User: The target is a DUF4258 domain-containing protein from Bacteria candidate phyla.

Target sequence: MELKFNYGKRELYLSHHAADRMFQRAGCRDIKEVSEKTAEIINNGFAAKIKLSRGTETVIAYKDFCIHIRENTITTVKYNNAYFCAA

Starting binder: GKISLDQALSFMGMVAEYGEKVDVSDVVNFIVRAVDSGISPEILVKGFTSKKKGRRKLKKAVKVLLKEDPKAARYAKKLIKVAKKLGINLSVQ

Folding the sequences together gives this model.
Amino acid sequence: MELKFNYGKRELYLSHHAADRMFQRAGCRDIKEVSEKTAEIINNGFAAKIKLSRGTETVIAYKDFCIHIRENTITTVKYNNAYFCAA
Amino acid sequence: GKISLDQALSFMGMVAEYGEKVDVSDVVNFIVRAVDSGISPEILVKGFTSKKKGRRKLKKAVKVLLKEDPKAARYAKKLIKVAKKLGINLSVQ
């Protein structure tokens, strides 16, 4: 499953793992919904660099979800649980 | 571009979750853009301090803002004043 997304002048690729997380966590029911939800986060979210033990990743957060990006690959999708607390 | 409320809440949620792992320069840049976009300092303080890790990161960002330029310093002072009203100490130690 090799979905591509524009991000500025770059193309990002959705990993198999991140796609599974879109199905599991974001409630996506098919590849079209995975594509739409991923694009929504990329196009609307605000990014920060996050320092992890294995290196720095870009994290884009929009509403309930964060995506993690390493190089040009979206590696996973996590909940942005604190989003509701900030409201 | 302007930051919407949903974008601001989303970013602050991420900072509250990842805490010290977040690059402080991204937090500083976000605060300036958020205040310029009309996001109230009260929303920013409440959003960043929703968790302990976010509070610590906001303290570090405020320290940087105080030293950046006069505009950033004004924004930092607003955050400190609002936080104090909410019982939150953002002053450097």

Expert: All structures and binding outcomes here are computed predictions, not measurements.

User: What does E17N do in the binder's first helix?

Expert: It is predicted to be neutral, so the starting design remains the reference. Glu17 has no stable partner on the target, while Asn17 hydrogen-bonds to the target's Asn80. Binder Ser10 meanwhile loses contact with target Ala61, and the new bond brings no net gain.

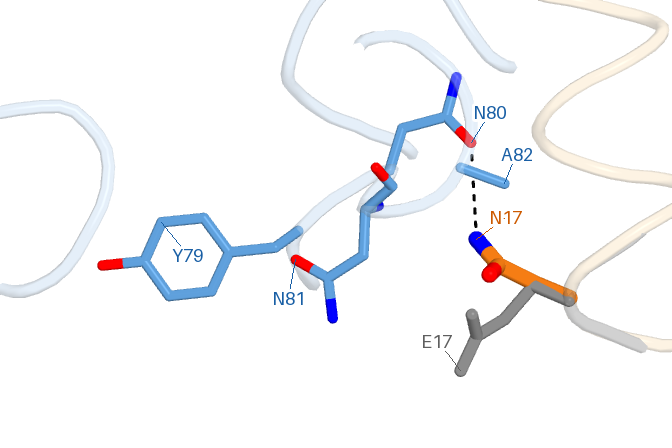
E17N, with the old side chain gray, the new one orange, and target Tyr79, Asn80, Asn81 and Ala82 blue. The close-ups each come from a single predicted structure, whose polar contacts are dashed; the description keeps to bonds found in a majority of the models.

User: What about S10Q, in the same helix?

Expert: This mutant scores far below the reference. Ser10 rests against the target's Ala61 and Tyr62, hydrogen-bonds to its Lys63 backbone, and uses its own backbone to bond to target Asn80. With glutamine, the binder cannot be placed reliably, which suggests too little room for a longer side chain.

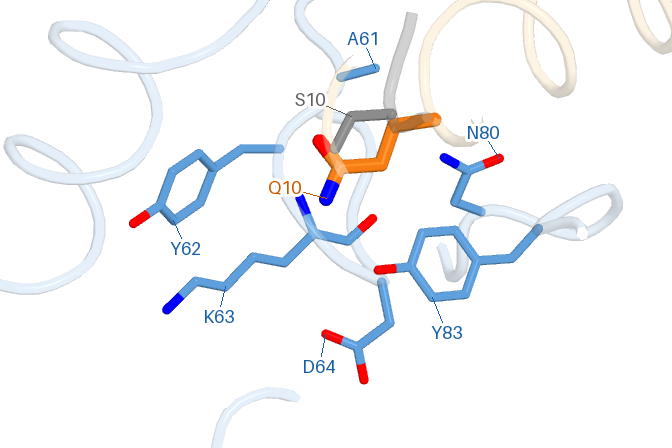
S10Q among target Ala61, Tyr62, Lys63 and Asn80.

User: How does K21E fare, in the loop after that helix?

Expert: Predicted affinity decreases sharply. Lys21 pairs backbone to backbone with the target's Lys51, and Glu21 keeps that hydrogen bond while also leaning against Lys51. An acid beside a lysine looks favorable, so these contacts don't explain the drop.

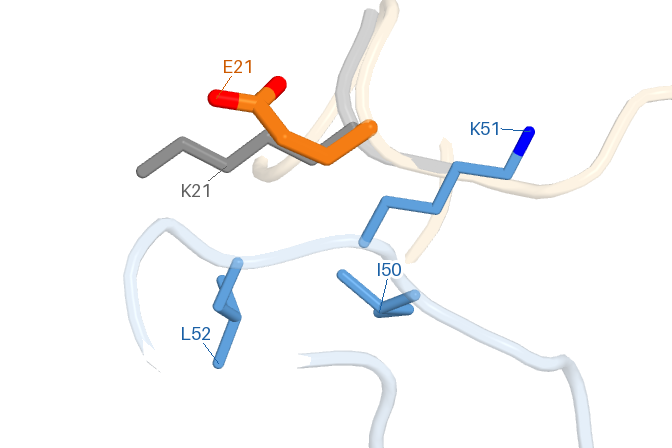
K21E beside target Ile50, Lys51 and Leu52.

User: And K21R?

Expert: It scores level with the reference and is not kept. Arginine, like glutamate, preserves the backbone bond and adds contact with target Lys51. Since their contacts match, the difference may lie in keeping the positive charge.

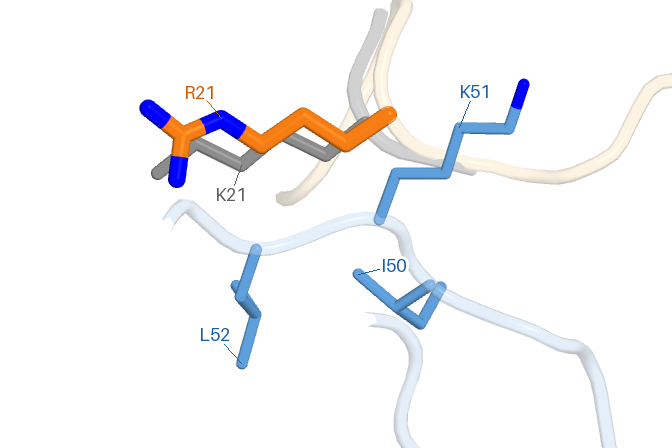
K21R beside target Ile50, Lys51 and Leu52.

User: What happens with R33A, in the second helix?

Expert: Predicted affinity is about unchanged. Arg33 lies against the target's Phe46, whereas alanine makes no lasting contact, so that interaction appears dispensable.

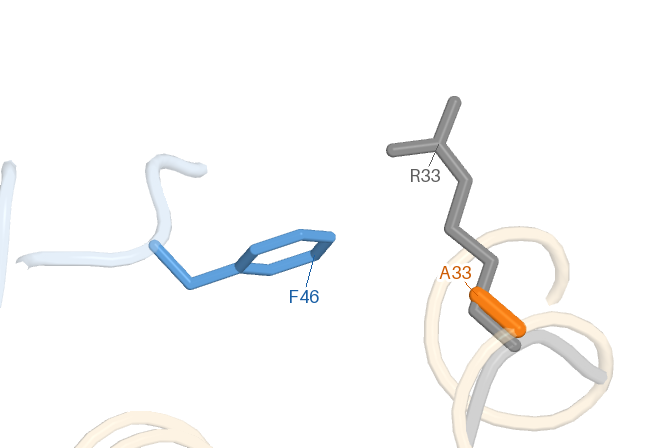
R33A near target Phe46.

User: What does S10F do?

Expert: It is predicted to be strongly deleterious. Serine fits against target Ala61 and Tyr62, but phenylalanine yields no trustworthy bound arrangement. The ring probably crowds the site, and it has no hydroxyl to offer the target's Lys63 backbone.

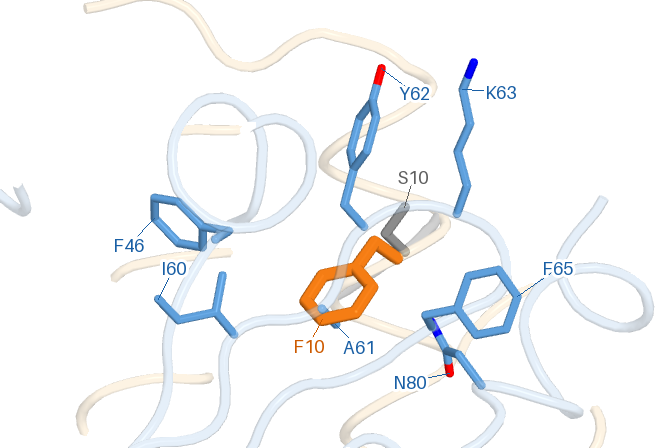
S10F laid onto the reference's pose, with target Ala61, Tyr62, Lys63 and Asn80.

User: How about F30L, in the second helix?

Expert: The mutant scores far below the reference. Leucine still touches target Phe46, as phenylalanine does, and binder Met14 gains contact with target Ile50. However, binder Arg33 leaves Phe46, and target Lys49 loses both its packing with binder Asp23 and its salt bridge with binder Asp26. The larger aromatic ring may help hold this helix and the preceding loop in position.

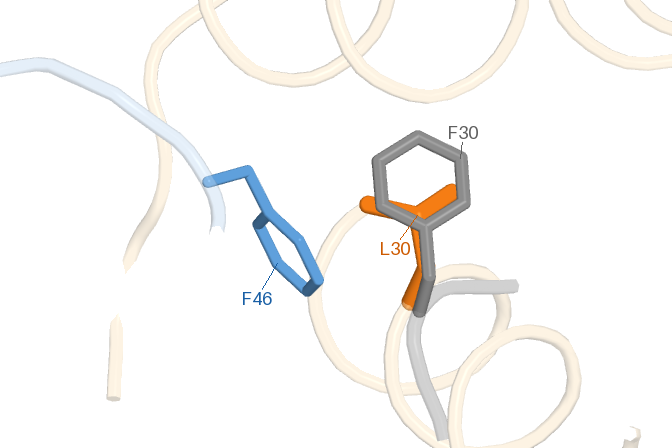
F30L next to target Phe46.

User: What about K57I, in the fourth helix?

Expert: Predicted affinity increases, and this mutant becomes the reference. Neither lysine nor isoleucine has a steady partner on the target. Elsewhere, binder Met14 gains contact with target Ile50, binder Asp6 loses its salt bridge to target Lys63, and binder Tyr18 stops packing against target His68. Isoleucine might steady the binder's own fold, but the contacts leave the cause open.

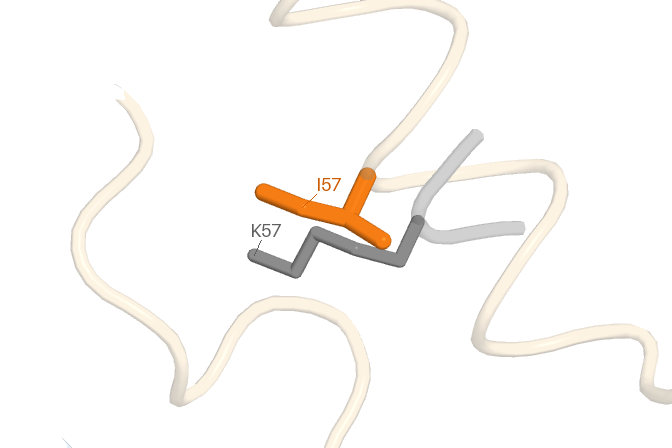
K57I, with no target residue close enough to draw.

User: With Ile57 in place, what does S10Q do?

Expert: It scores far below the new reference. Gln10 touches target Lys63 and keeps the bond to its backbone, but lacks serine's contacts with target Ala61, Tyr62 and Asn80. The binder's Asp6, Gln7 and Leu9 also lose packing against the target's Lys63, Tyr62 and Tyr83, respectively. The longer side chain seems to lever the helix away.

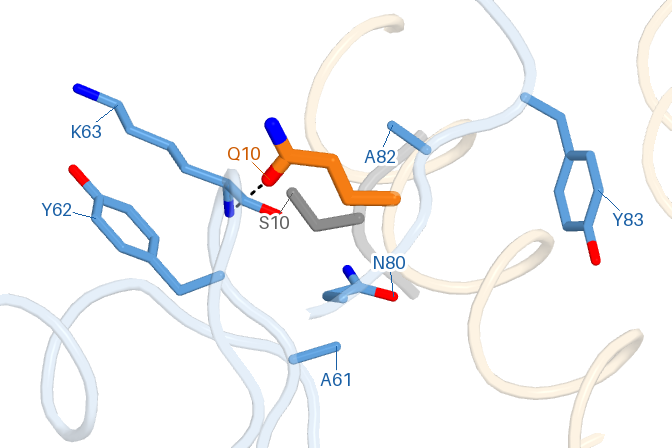
S10Q with target Ala61, Tyr62, Lys63, Asn80 and Tyr83.

User: And D6N, early in the first helix?

Expert: The swap is predicted to be deleterious. Asp6 lies against target Lys63 and hydrogen-bonds to target Tyr83, while Asn6 keeps only the bond. Binder Gln7 also slips off target Phe46 and Tyr62. Losing the hold on Lys63 may loosen this end of the helix.

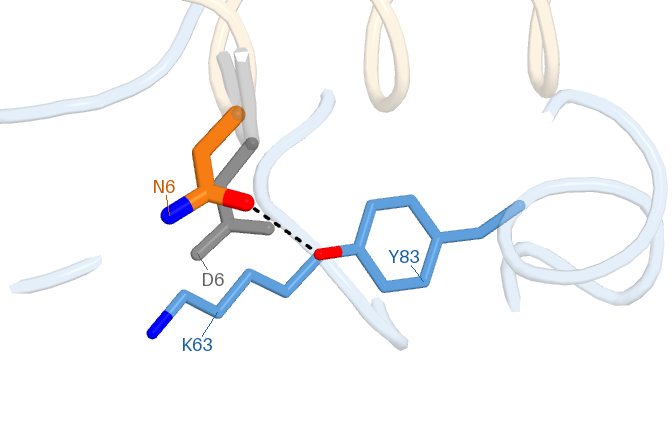
D6N beside target Lys63 and Tyr83.

User: How does V22I fare, in the loop?

Expert: Predicted affinity decreases. Both side chains sit against target Ile50. Binder Asp6 regains its salt bridge to target Lys63, while binder Gln7 trades packing against target Phe46 and Tyr62 for Asn44. Even one extra carbon may shift how the binder sits.

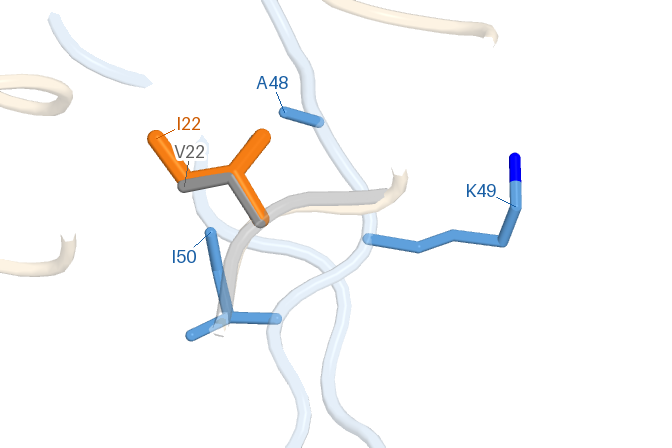
V22I alongside target Ala48, Lys49 and Ile50.

User: And V22F?

Expert: This one scores far below the reference. Phenylalanine reaches beyond valine's partner, target Ile50, to Ala48 and Lys49. However, binder Asp23 loses its backbone bond to Lys49, binder Met14 leaves Ile50, and binder Gln7 leaves target Tyr62. The bulk probably disrupts the loop's pairing with the target strand.

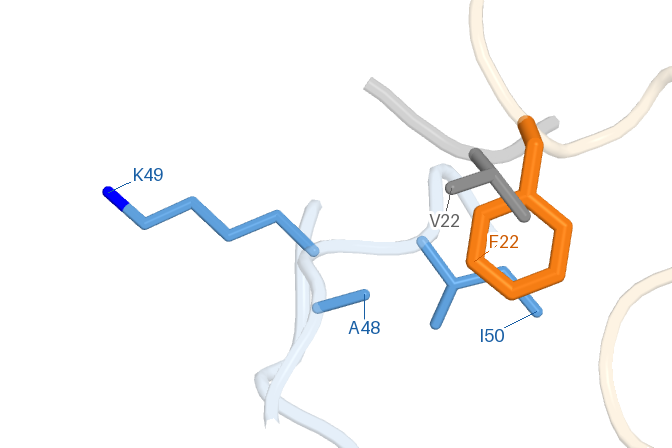
V22F alongside target Ala48, Lys49 and Ile50.

User: What does R33K do?

Expert: It is predicted to be neutral. Lysine rests on target Phe46 as arginine does, and together with the alanine result this points to a tolerant position.

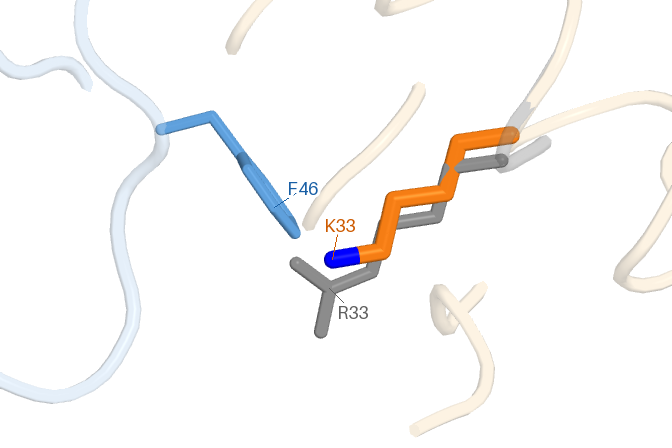
R33K near target Phe46.

User: What about K21R on the Ile57 reference?

Expert: Predicted affinity again holds steady. Arginine keeps lysine's backbone bond to target Lys51. The salt bridge from binder Asp6 to target Lys63 returns, without evident benefit.

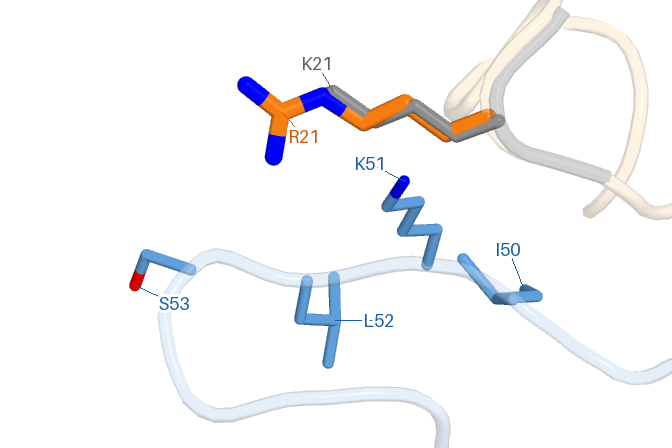
K21R with target Ile50, Lys51, Leu52 and Ser53.

User: How about S25K, in the second helix?

Expert: The mutant scores about the same as the reference. Neither serine nor lysine engages the target consistently, which probably explains why the added length and charge are tolerated.

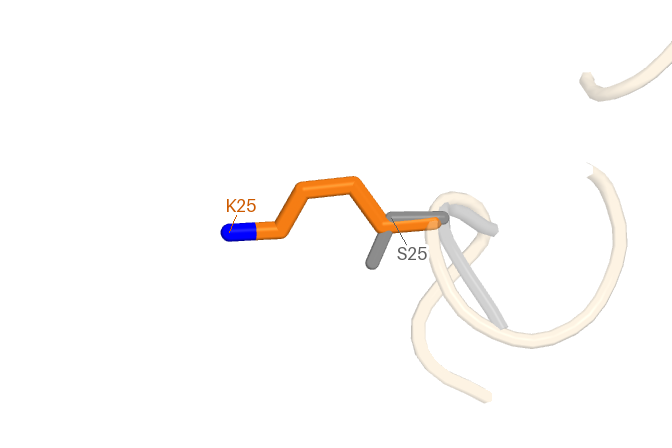
S25K, with no target residue within drawing range.

User: And L86Q, in the fifth helix?

Expert: A neutral effect is predicted. Position 86 makes no lasting target contact, whether nonpolar or polar. Binder Asp6 again forms its salt bridge with target Lys63, and the reference stays as it is.

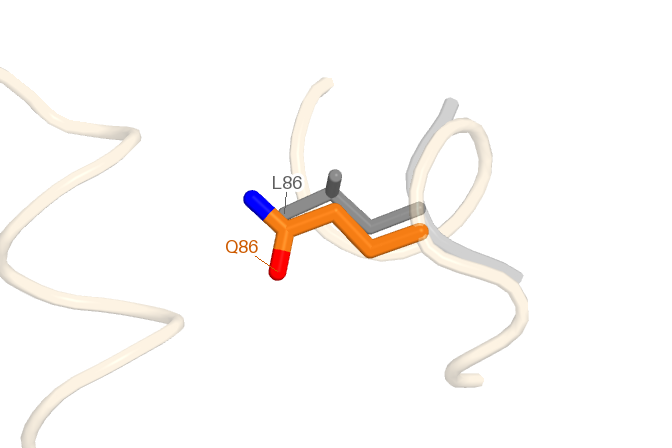
L86Q, with no target residue near enough to show.

User: What happens with D6P?

Expert: It scores below the reference. Proline only grazes target Lys63 and Tyr83, giving up aspartate's packing and hydrogen bond. Its rigid ring could also alter the start of the helix.

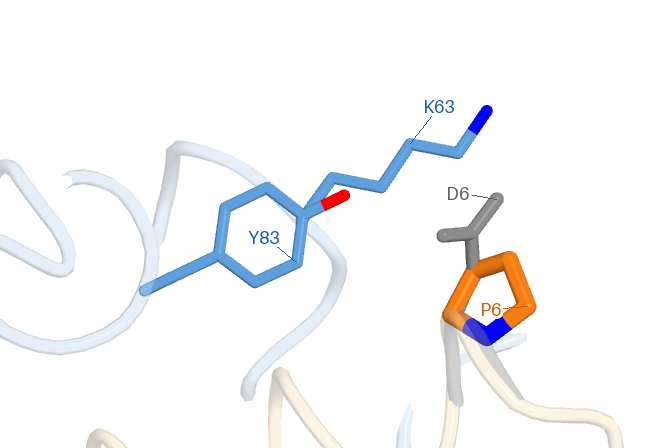
D6P beside target Lys63 and Tyr83.

User: And D6L?

Expert: Predicted affinity is essentially unchanged, so Asp6 stays. Leucine loses the hydrogen bond but nestles against target Tyr62, Lys63 and Tyr83. Binder Ser50 and Lys51 gain contact with target Cys85 and Ala82, respectively, while binder Ser10 leaves target Ala61. Nonpolar packing apparently can replace the polar bond. Aspartate and leucine both lie against Lys63, which may be what separates them from asparagine and proline.

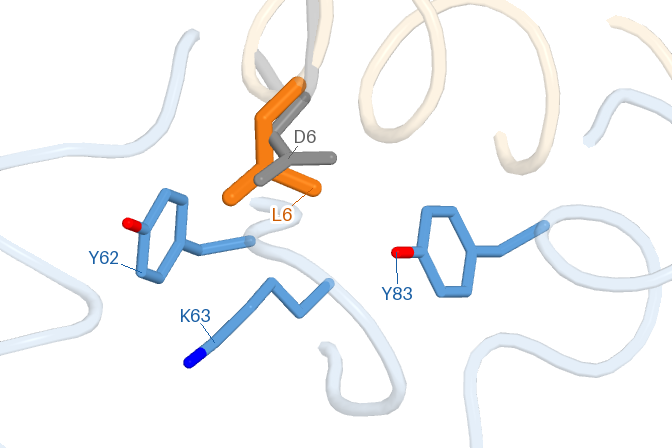
D6L with target Tyr62, Lys63 and Tyr83.

User: What does G13A do, in the first helix?

Expert: The swap is predicted to be beneficial and is carried into the reference. Gly13 only brushes target Asn80 and Ala82, whereas alanine settles against target Ala82 and Tyr83, although binder Ser10 loses contact with target Ala61. The methyl group probably fills a small gap, and alanine also favors a helix more than glycine does.

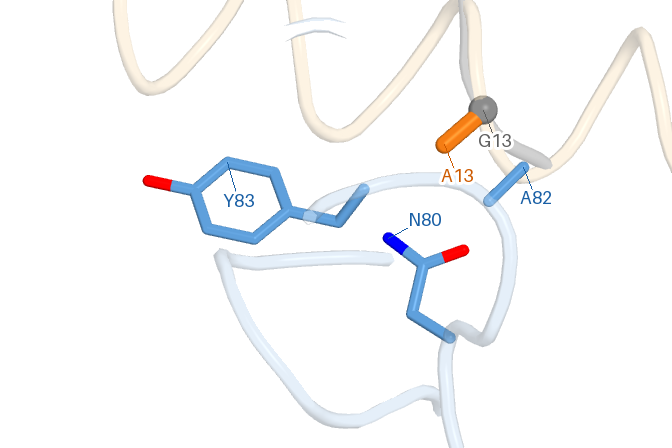
G13A facing target Asn80, Ala82 and Tyr83.

User: Which design is best overall?

Expert: K57I+G13A, which scores above the starting design and has a confidently predicted interface.

Final binder: GKISLDQALSFMAMVAEYGEKVDVSDVVNFIVRAVDSGISPEILVKGFTSKKKGRRILKKAVKVLLKEDPKAARYAKKLIKVAKKLGINLSVQ

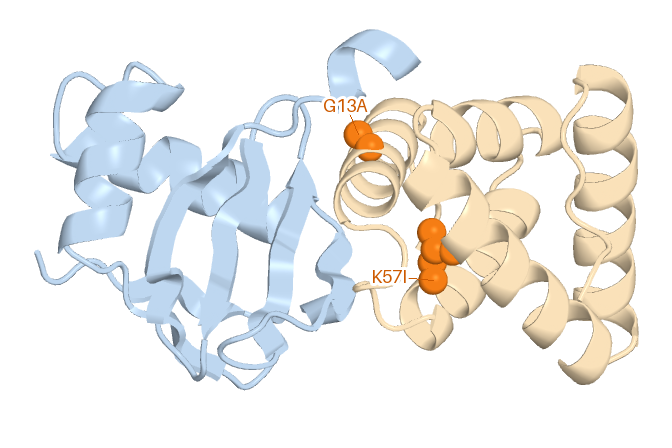
The whole final complex, with the target pale blue, the binder pale orange, and the K57I+G13A side chains as orange spheres.

User: What does this target want from a binder?

Expert: The predictions favor a close-fitting first helix and a loop paired with the target's strand. The binder's Ile3, Phe11, Met14, Tyr18 and Val22 cover a nonpolar surface that includes target Phe46, Ala48, Ile50, Val59 and Ala61, though of those five only Val22 is varied here. The backbones of binder Lys21 and Asp23 bond to target Lys51 and Lys49, and binder Asp23 and Asp26 form salt bridges with Lys49.

On the binder, the preferred side chains are a small serine at 10, alanine over glycine at 13, valine over larger residues at 22, and lysine or arginine at 21. Position 6 accepts aspartate or leucine, both of which lie against target Lys63. Isoleucine at 57 and phenylalanine at 30 are also favored, perhaps for structural support, since neither holds a steady target contact in the final model. Positions 17, 25, 33 and 86 tolerate the swaps tried.

The predictions argue against bulk at 10 or 22, glutamate at 21, leucine at 30, and asparagine or proline at 6. They favor added contact only where it preserves the fit of the helix and loop.